Nanobody variants against Pseudomonas DnrO

The target is the DnrO protein from Pseudomonas: MTMHYRSLLLPLLLGSLSLGTATASLAAGGHDHHQHGDSAQTLRLDNGKRWVTDAPLRKAMGELGSALHATHDAIHQDRLPTAEYERLAALVNDRVAYMVKNCSLPEQADAQLHLIIASLMAGAEEMAGHGGEGRRAGAVRVIMALNDYGSHFDDPTFKRF

The starting nanobody, numbered sequentially rather than by an antibody scheme: DVQLVESGGGLVQAGGSLRLSCAASGFTFSDSYMYWGRQAPGKGREWVSGISHRGDHPAYASSVKGRFTISRDNAKNTLYLQMNNLKPEDTALYYCARPGTPEEGGRAYWGQGTQVTVSS

Structure prediction before any mutation:
């Protein structure tokens, strides 16, 4: 993770021969710079395999998954009460706080998890009434983020939607 | 009492830069995921960028990726947003936030915000 020295700025009096391709400018970003639109576009597998998980991650995602499965039909039929959207938003906030405090994943897996966390938080804001696209759209975003977790992280107990 | 106080907003021409700060108190800042949101006139609030409690693994909305950089200084209980290559569509009230707990009713806690206005 300490790629700060890769800023290349120092060693590179090299302006010499670099094949002109050295201008990757990739040094511009925080480097997981595959974040191009929504989190789904920047997610990747670990060389074709799902990322490792730890117990806190599986616990948090399992609880979120269970809550969203229990309300799934009501969400899609646009019949979930406002109070239930607010409860789901609270749960997302709580489980994100829990994951941030307790998860201890390898560096690359952790970077991928934080892409999913960003989507979860955006959806929670919408479910709480702060997104402008409506609370149901927020719940759909959370469901999609949970599906992204299931497809990219190795959690055999997690049920996709 | 939890407090989040944003500063650093202002009027800037398109293409310019601003650095926002958010001073936090009343909770253990270094244990909390932190994020920035914004609300443009007449629009709903949107999530802009978030960062882990340790200050690594930043994430960005697609509309700001490559232009904005989130960071934090846990020794100073301060969250930052460096905004470069600003566009008129970045005009908004910017606020920092943290996830709420069940005791807080699950509502994110956020500050009052700082205004950013980008003129063309």
């Amino acid at each position: 993770m300490t790629m700060h020295y890769r800023s290349l700025l120092l060693p590179l009096l090299l302006g010499s021969l670099s094949l002109g391709t050295a201008t990757a400018s990739l040094a511009a970003g925080g480097h997981d710079h595959h974040q191009h639109g929504d989190s789904a576009q920047t997610l990747r597998l670990d060389n074709g395999k799902r990322w490792v998980t730890d117990a806190p991650l599986r616990k948090a995602m399992g609880e979120l998954g269970s809550a969203l499965h229990a309300t799934h039909d009501a969400i899609h039929q646009d019949r979930l009460p406002t109070a239930e959207y607010e409860r789901l938003a609270a749960l997302v906030n709580d489980r994100v706080a829990y994951m941030v405090k307790n998860c201890s994943l390898p560096e690359q897996a952790d970077a991928q998890l934080h892409l999913i966390i960003a989507s979860l938080m955006a959806g929670a804001e919408e479910m709480a009434g702060h997104g402008g696209e409506g609370r149901r759209a927020g719940a759909v975003r959370v469901i999609m983020a949970l599906n992204d977790y299931g497809s990219h992280f190795d959690d055999p107990t997690f049920k996709r939607f | 009492d939890v407090q989040l106080v944003e500063s650093g907003g202002g009027l800037v021409q398109a293409g310019g830069s601003l650095r926002l700060s958010c001073a936090a108190s009343g909770f253990t800042f270094s244990d909390s995921y932190m994020y920035w949101g914004r609300q443009a006139p007449g629009k709903g609030r949107e999530w802009v960028s978030g960062i882990s409690h340790r200050g690594d693994h930043p994430a960005y909305a697609s509309s700001v990726k490559g232009r904005f950089t989130i960071s934090r200084d846990n020794a100073k209980n301060t969250l930052y947003l460096q905004m470069n290559n600003l566009k008129p569509e970045d005009t908004a009230l910017y606020y920092c936030a943290r996830p709420g707990t069940p005791e807080e009713g699950g509502r994110a806690y956020w500050g009052q915000g700082t205004q950013v206005t980008v003129s063309s």

Every structure and every change in binding described here comes from a computer model, with nothing measured at the bench.

Round 1. Tyr33, in the binder's CDR1, rests against the target's Ile117 and Met121. What does Y33A do?

Prediction: Binding is expected to be far weaker, and the starting design remains the incumbent, the best so far. The model cannot place the variant reliably. Alanine probably leaves bare a hydrophobic patch that the ring covered.

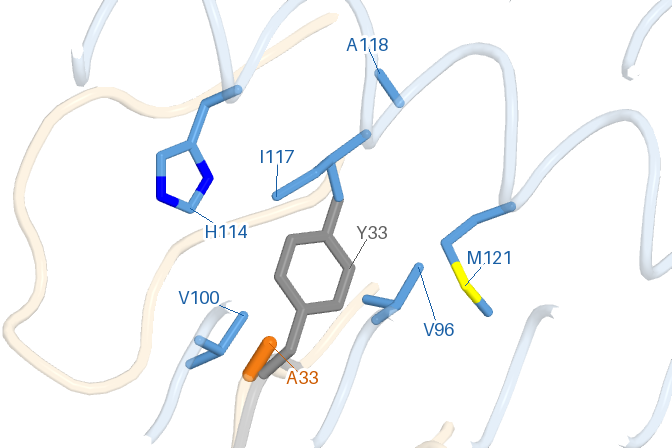
Y33A, with the old side chain gray, the new one orange and target residues, including Ile117 and Met121, blue. In every panel, a dashed line is a polar contact in that particular model; the text goes by what most predictions agree on, which may be fewer bonds.

Round 2. Asp56 in CDR2 sits near the target's Asp110, a like charge, while Gly105 in CDR3 grazes target Ala90. How do D56L and G105S fare together?

Prediction: The pair scores below the incumbent and is dropped. Removing a repulsion might seem helpful, but without a dependable structure or separate tests, the loss cannot be assigned to either replacement.

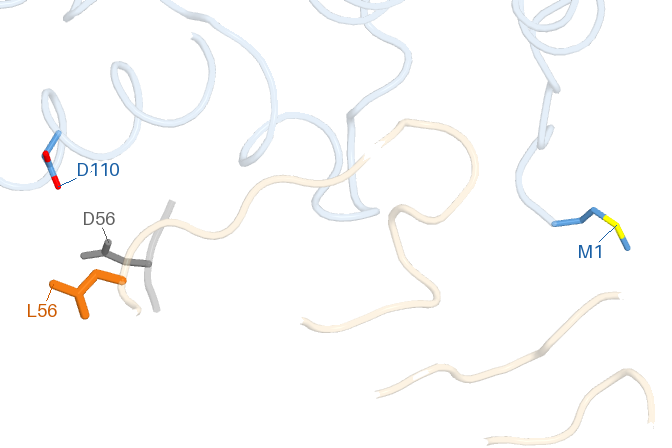
D56L beside target Met1 and Asp110.

Round 3. His57 in CDR2 hydrogen-bonds to the target's Asp110 and also lies against its Ala111 and His114. What follows from H57Y?

Prediction: The variant is predicted to bind worse, and its placement is uncertain. Tyrosine is longer and lacks the ring nitrogens, so it may be unable to reproduce that hydrogen bond.

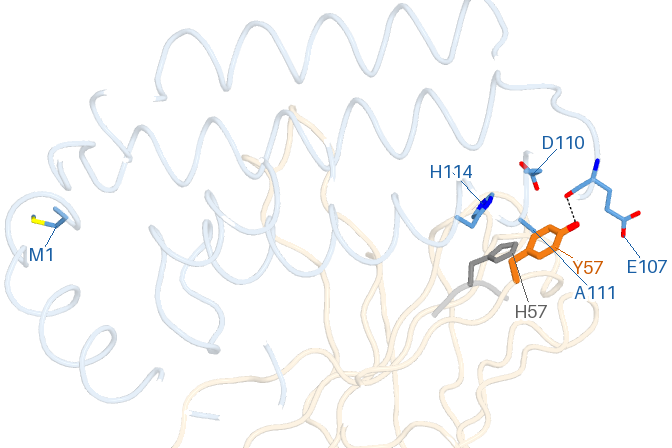
H57Y near target Asp110, Ala111 and His114.

Round 4. The backbone of Gly100 in CDR3 hydrogen-bonds to target Asn93. What happens when G100A adds a methyl group?

Prediction: By the model, this variant is much less likely to bind, and no clear arrangement emerges. The methyl may crowd the target helix or disfavor a backbone shape that glycine adopts easily.

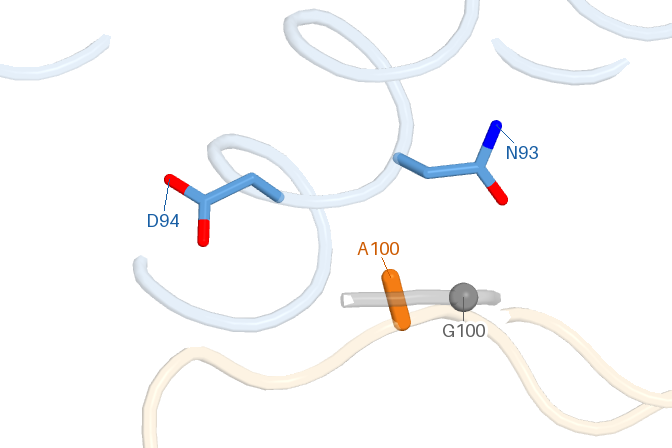
G100A with target Asn93 and Asp94.

Round 5. Tyr35 in CDR1 touches target Met121 and hydrogen-bonds to target Glu125, while binder Asp56 still neighbors target Asp110. What comes of Y35R with D56F?

Prediction: Predicted affinity decreases, so the starting design stays. Arginine could in principle pair with the glutamate, but no trustworthy structure shows this, and either replacement could be responsible.

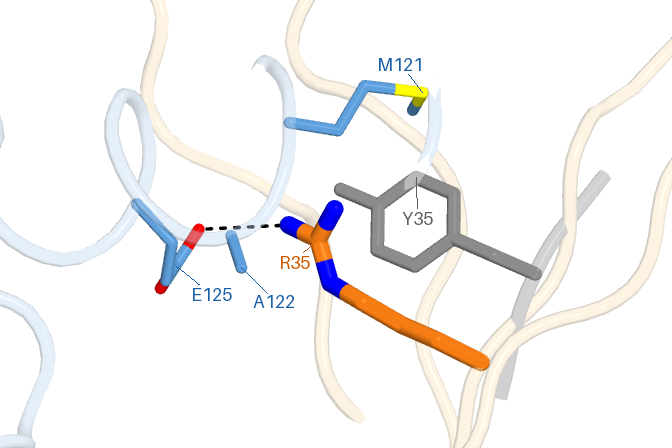
Y35R near target Met121, Ala122 and Glu125.

Round 6. Pro99 in CDR3 sits against the target's Asn93 and Met121. How does P99L compare?

Prediction: It scores far above the starting design and becomes the incumbent. Leu99 keeps both contacts and adds target Val96 and Ala97, suggesting that it fills a hydrophobic hollow between helices. The binder shifts: its Pro102 meets target Ala97 and Tyr98, and its framework Arg45 forms a backbone hydrogen bond with target Gly131. Binder Tyr35 and His53 lose their respective contacts with target Glu125 and Val100.

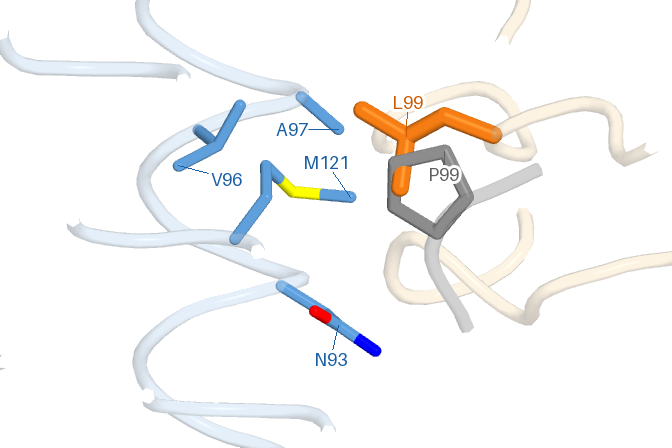
P99L among target Asn93, Val96, Ala97 and Met121.

Round 7. With Leu99 carried forward, His53 in CDR2 has no consistent contact with the target. What does H53K bring?

Prediction: Predicted binding is much weaker. Lys53 hydrogen-bonds to the backbone of target Val100, but the binder moves and its Tyr33 leaves target Ile117. The new bond apparently fails to repay the disturbed packing.

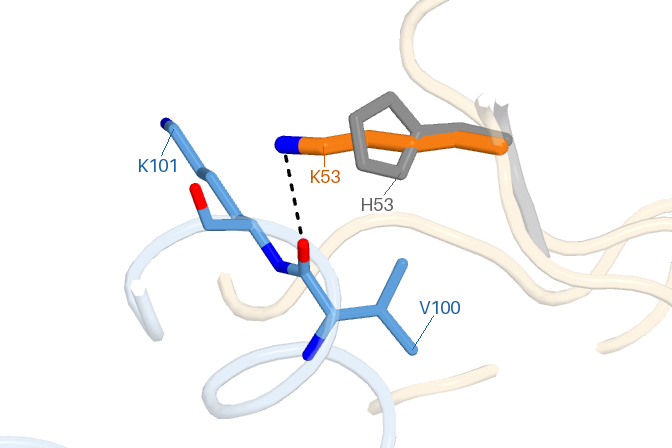
H53K beside target Val100 and Lys101.

Round 8. Binder Tyr33 lies on target His114 and Ile117 in the incumbent, and Leu99 on target Asn93, Val96, Ala97 and Met121. What if Y33H and L99F are combined?

Prediction: The combination scores far below the incumbent and has no reliable placement. Histidine may be too polar or phenylalanine too bulky, but their effects cannot be separated.

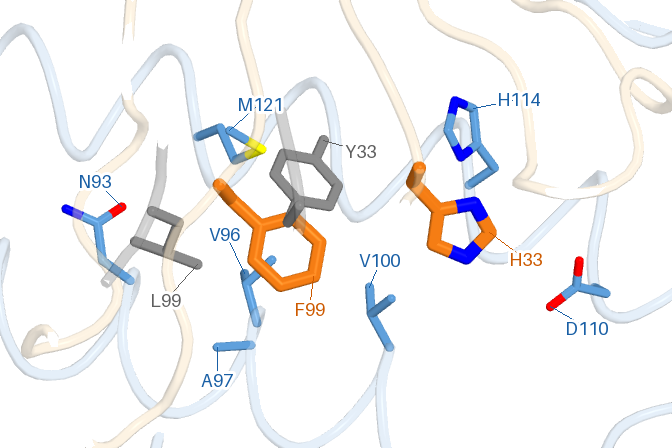
Y33H and L99F with target residues including Val96, His114 and Met121.

Round 9. Binder Tyr35 now leans on target Met121, without its earlier hydrogen bond. How does Y35V fare?

Prediction: Predicted affinity decreases sharply, leaving the geometry unresolved. Valine is hydrophobic but probably too short to reach the methionine as the ring does.

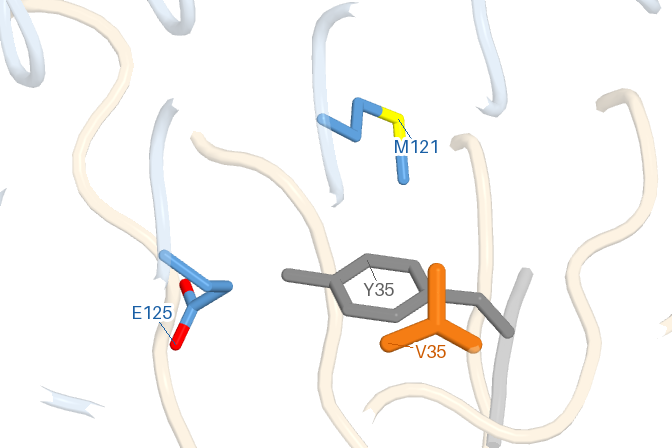
Y35V near target Met121 and Glu125.

Round 10. Ser52 in CDR2 is tucked against target His114. What is the effect of S52Q?

Prediction: This variant is predicted to bind far worse. Gln52 keeps the contact and adds a hydrogen bond to that histidine, yet the binder shifts and its Tyr33 again loses target Ile117. The longer side chain may push its neighbors out of register.

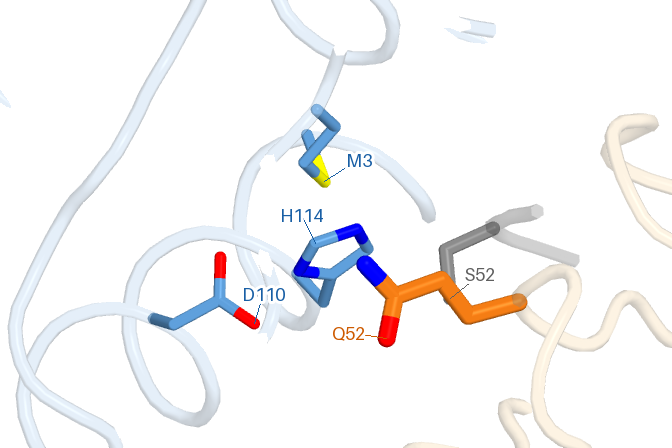
S52Q with target Met3, Asp110 and His114.

Round 11. Glu103 in CDR3 forms a salt bridge with target Lys101. What does E103Q change?

Prediction: The model finds binding much less likely and settles on no convincing complex. Glutamine has nearly the same shape without the charge, which points to the salt bridge as important.

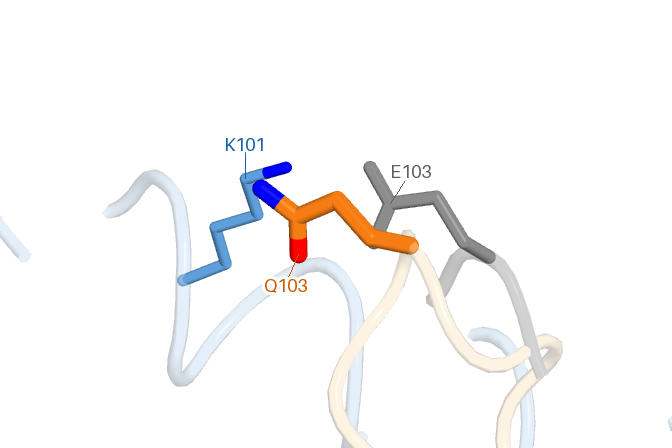
E103Q and target Lys101.

Round 12. In CDR2, Gly55 has no lasting target contact, and Ala59 only brushes the target's His114, Leu115 and Ala118. What about G55L with A59H?

Prediction: The pair scores below the incumbent, which still carries only P99L. Leu55 meets target Glu107 and Asp110, and His59 meets target Ala111, His114 and Leu115. As the binder shifts, its Arg54 and His57 gain hydrogen bonds, but its Tyr33, Arg45 and Trp47 lose target Ile117, Gly131 and Ala122, respectively. Extra CDR2 contact seems to cost fit elsewhere.

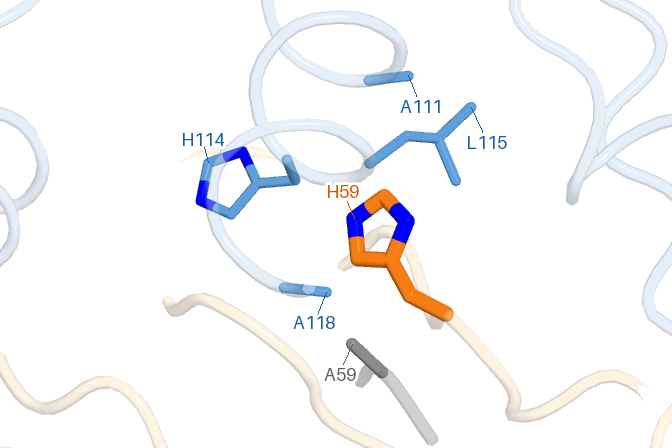
A59H among target Ala111, His114, Leu115 and Ala118.

Round 13. Binder Ser52 touches target His114, and Leu99 occupies the patch around target Val96 and Met121. How do S52V and L99I perform?

Prediction: Modelled binding is far weaker, with no dependable structure. Both new side chains branch next to the backbone and might fit poorly, though neither is tested alone.

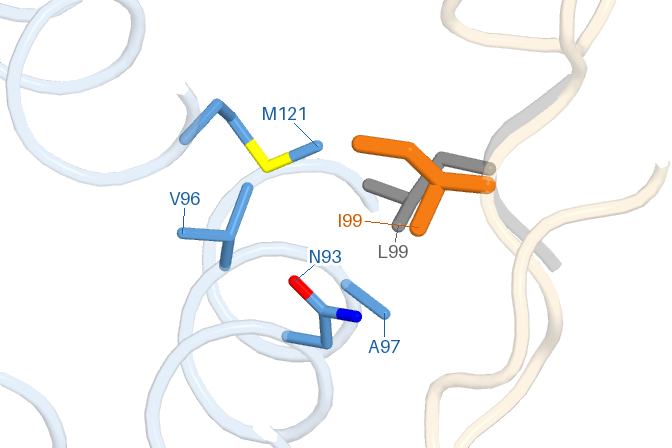
L99I with target Asn93, Val96, Ala97 and Met121.

Round 14. Binder His53 lacks a steady partner, and Gly105 skims the target's Ala90, Asn93 and Asp94. What do H53V and G105F do?

Prediction: Predicted affinity increases greatly, and both replacements join Leu99 in the new incumbent. Val53 lightly touches target Val100, while Phe105 lies against target Asp94. Binder His57 gains target Glu107, binder Asp56 comes near that same acid, and binder Pro102 loses target Tyr98. The ring may bury more surface and valine may suit its nonpolar neighbor, but the credit belongs to the pair.

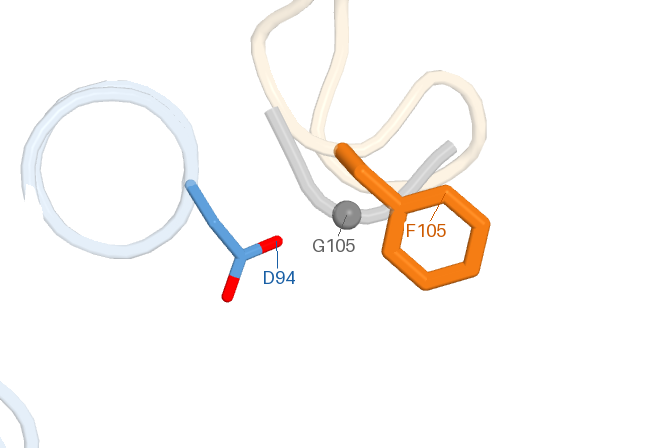
G105F beside target Asp94.

Round 15. Binder Ala59 now makes glancing contact with the target's Gln41, His114, Leu115 and Ala118. What happens with A59H alone?

Prediction: It scores far below the incumbent and cannot be placed with confidence. Together with round 12, this suggests there is little room for a ring against this helix.

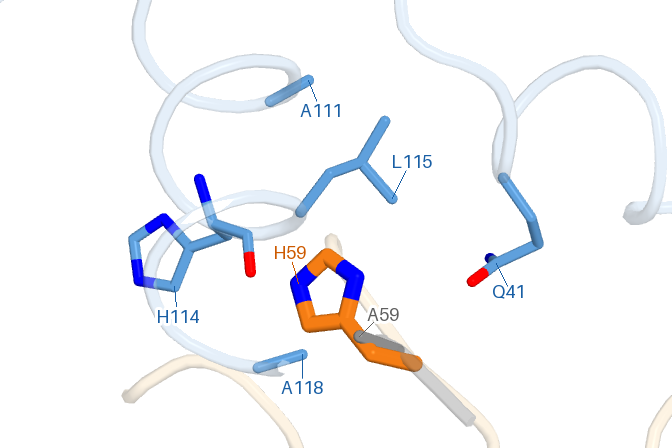
A59H near target Gln41, His114, Leu115 and Ala118.

Round 16. Binder Tyr35 and Leu99 both press on target Met121, with the leucine also reaching target Asn93, Val96 and Ala97. What results from Y35N plus L99Y?

Prediction: The variant is predicted to bind much worse, and its contacts are uncertain. Shortening one side chain and enlarging the other, while making both more polar, may spoil the packing around the methionine.

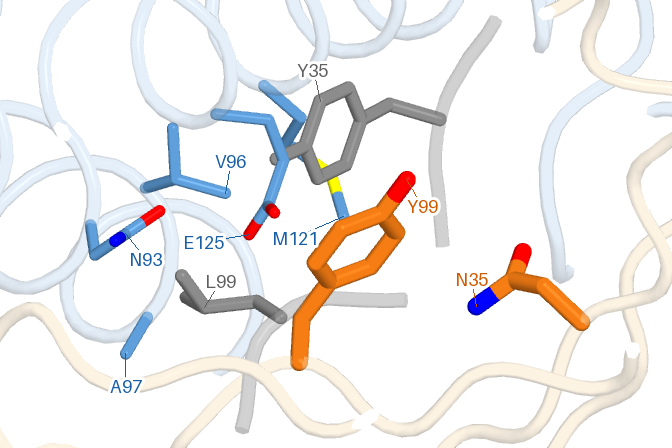
Y35N and L99Y with target residues including Val96, Met121 and Glu125.

Round 17. Binder His57 hydrogen-bonds to target Asp110 amid the target's Glu107, Ala111 and His114, while Phe105 covers target Asp94. How does H57Y with F105G compare?

Prediction: Binding is far less likely, by the model, and no firm arrangement appears. H57Y was already unfavorable alone, and removing the phenyl ring may add to the cost.

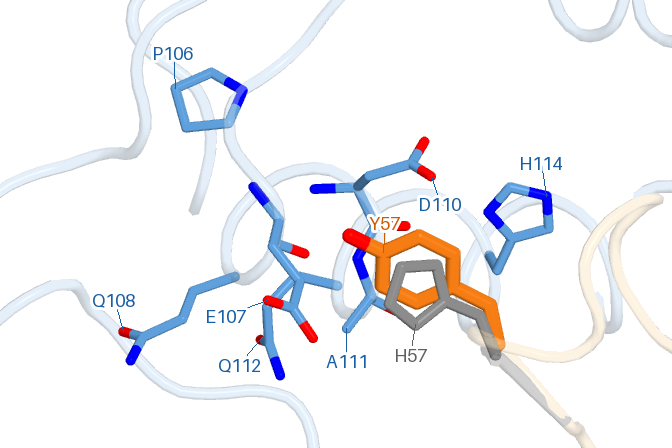
H57Y among target residues including Glu107, Asp110 and His114.

Round 18. In CDR3, Thr101 just reaches target Ala97, and Glu103 pairs with target Lys101. What do T101M and E103D yield?

Prediction: Computed affinity decreases steeply, and the incumbent stands. Aspartate may be too short for the salt bridge, or methionine may crowd the loop, but there is no reliable structure to decide.

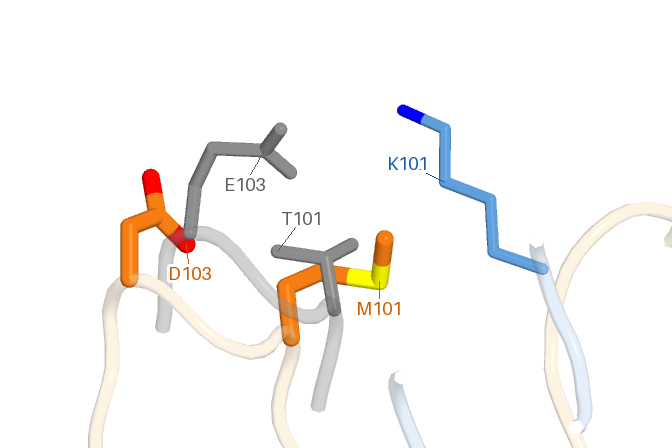
T101M and E103D near target Lys101.

The best design overall comes from round 14, carries H53V, P99L and G105F, and scores far above the start with a confidently modelled interface: DVQLVESGGGLVQAGGSLRLSCAASGFTFSDSYMYWGRQAPGKGREWVSGISVRGDHPAYASSVKGRFTISRDNAKNTLYLQMNNLKPEDTALYYCARLGTPEEFGRAYWGQGTQVTVSS

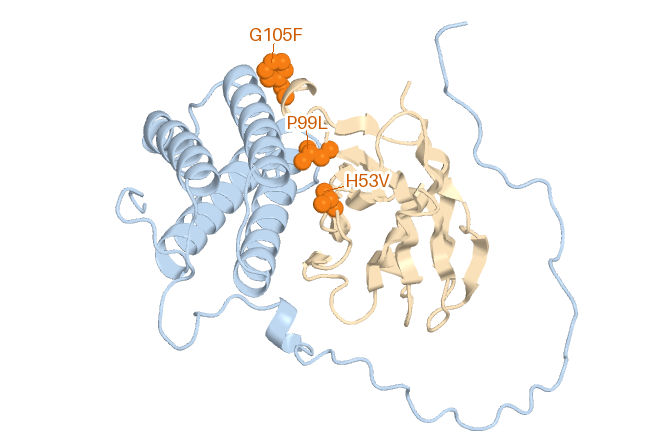
The final complex, with the target pale blue, the binder pale orange and side chains that differ from the start as orange spheres.

What does DnrO want from a binder? The predictions favor close hydrophobic packing around target Met121. Leucine at binder position 99 has the clearest support, reaching target Val96 and Ala97 as well. Tyrosines at 33 and 35 flank the methionine, and framework Trp47, never varied, covers target Ala118 and Ala122.

Around that core, the model prefers binder His57 for its hydrogen bond to target Asp110, and binder Glu103 for its charge opposite target Lys101. Binder Val53 and Phe105 are favored as a pair, and positions 52, 59 and 100 appear best kept small.

The predictions argue against shrinking the tyrosines, neutralizing binder Glu103, or adding CDR2 contacts that pull binder Tyr33 off target Ile117. Isoleucine and aromatic rings at binder position 99 also look risky, although each appears only alongside another replacement.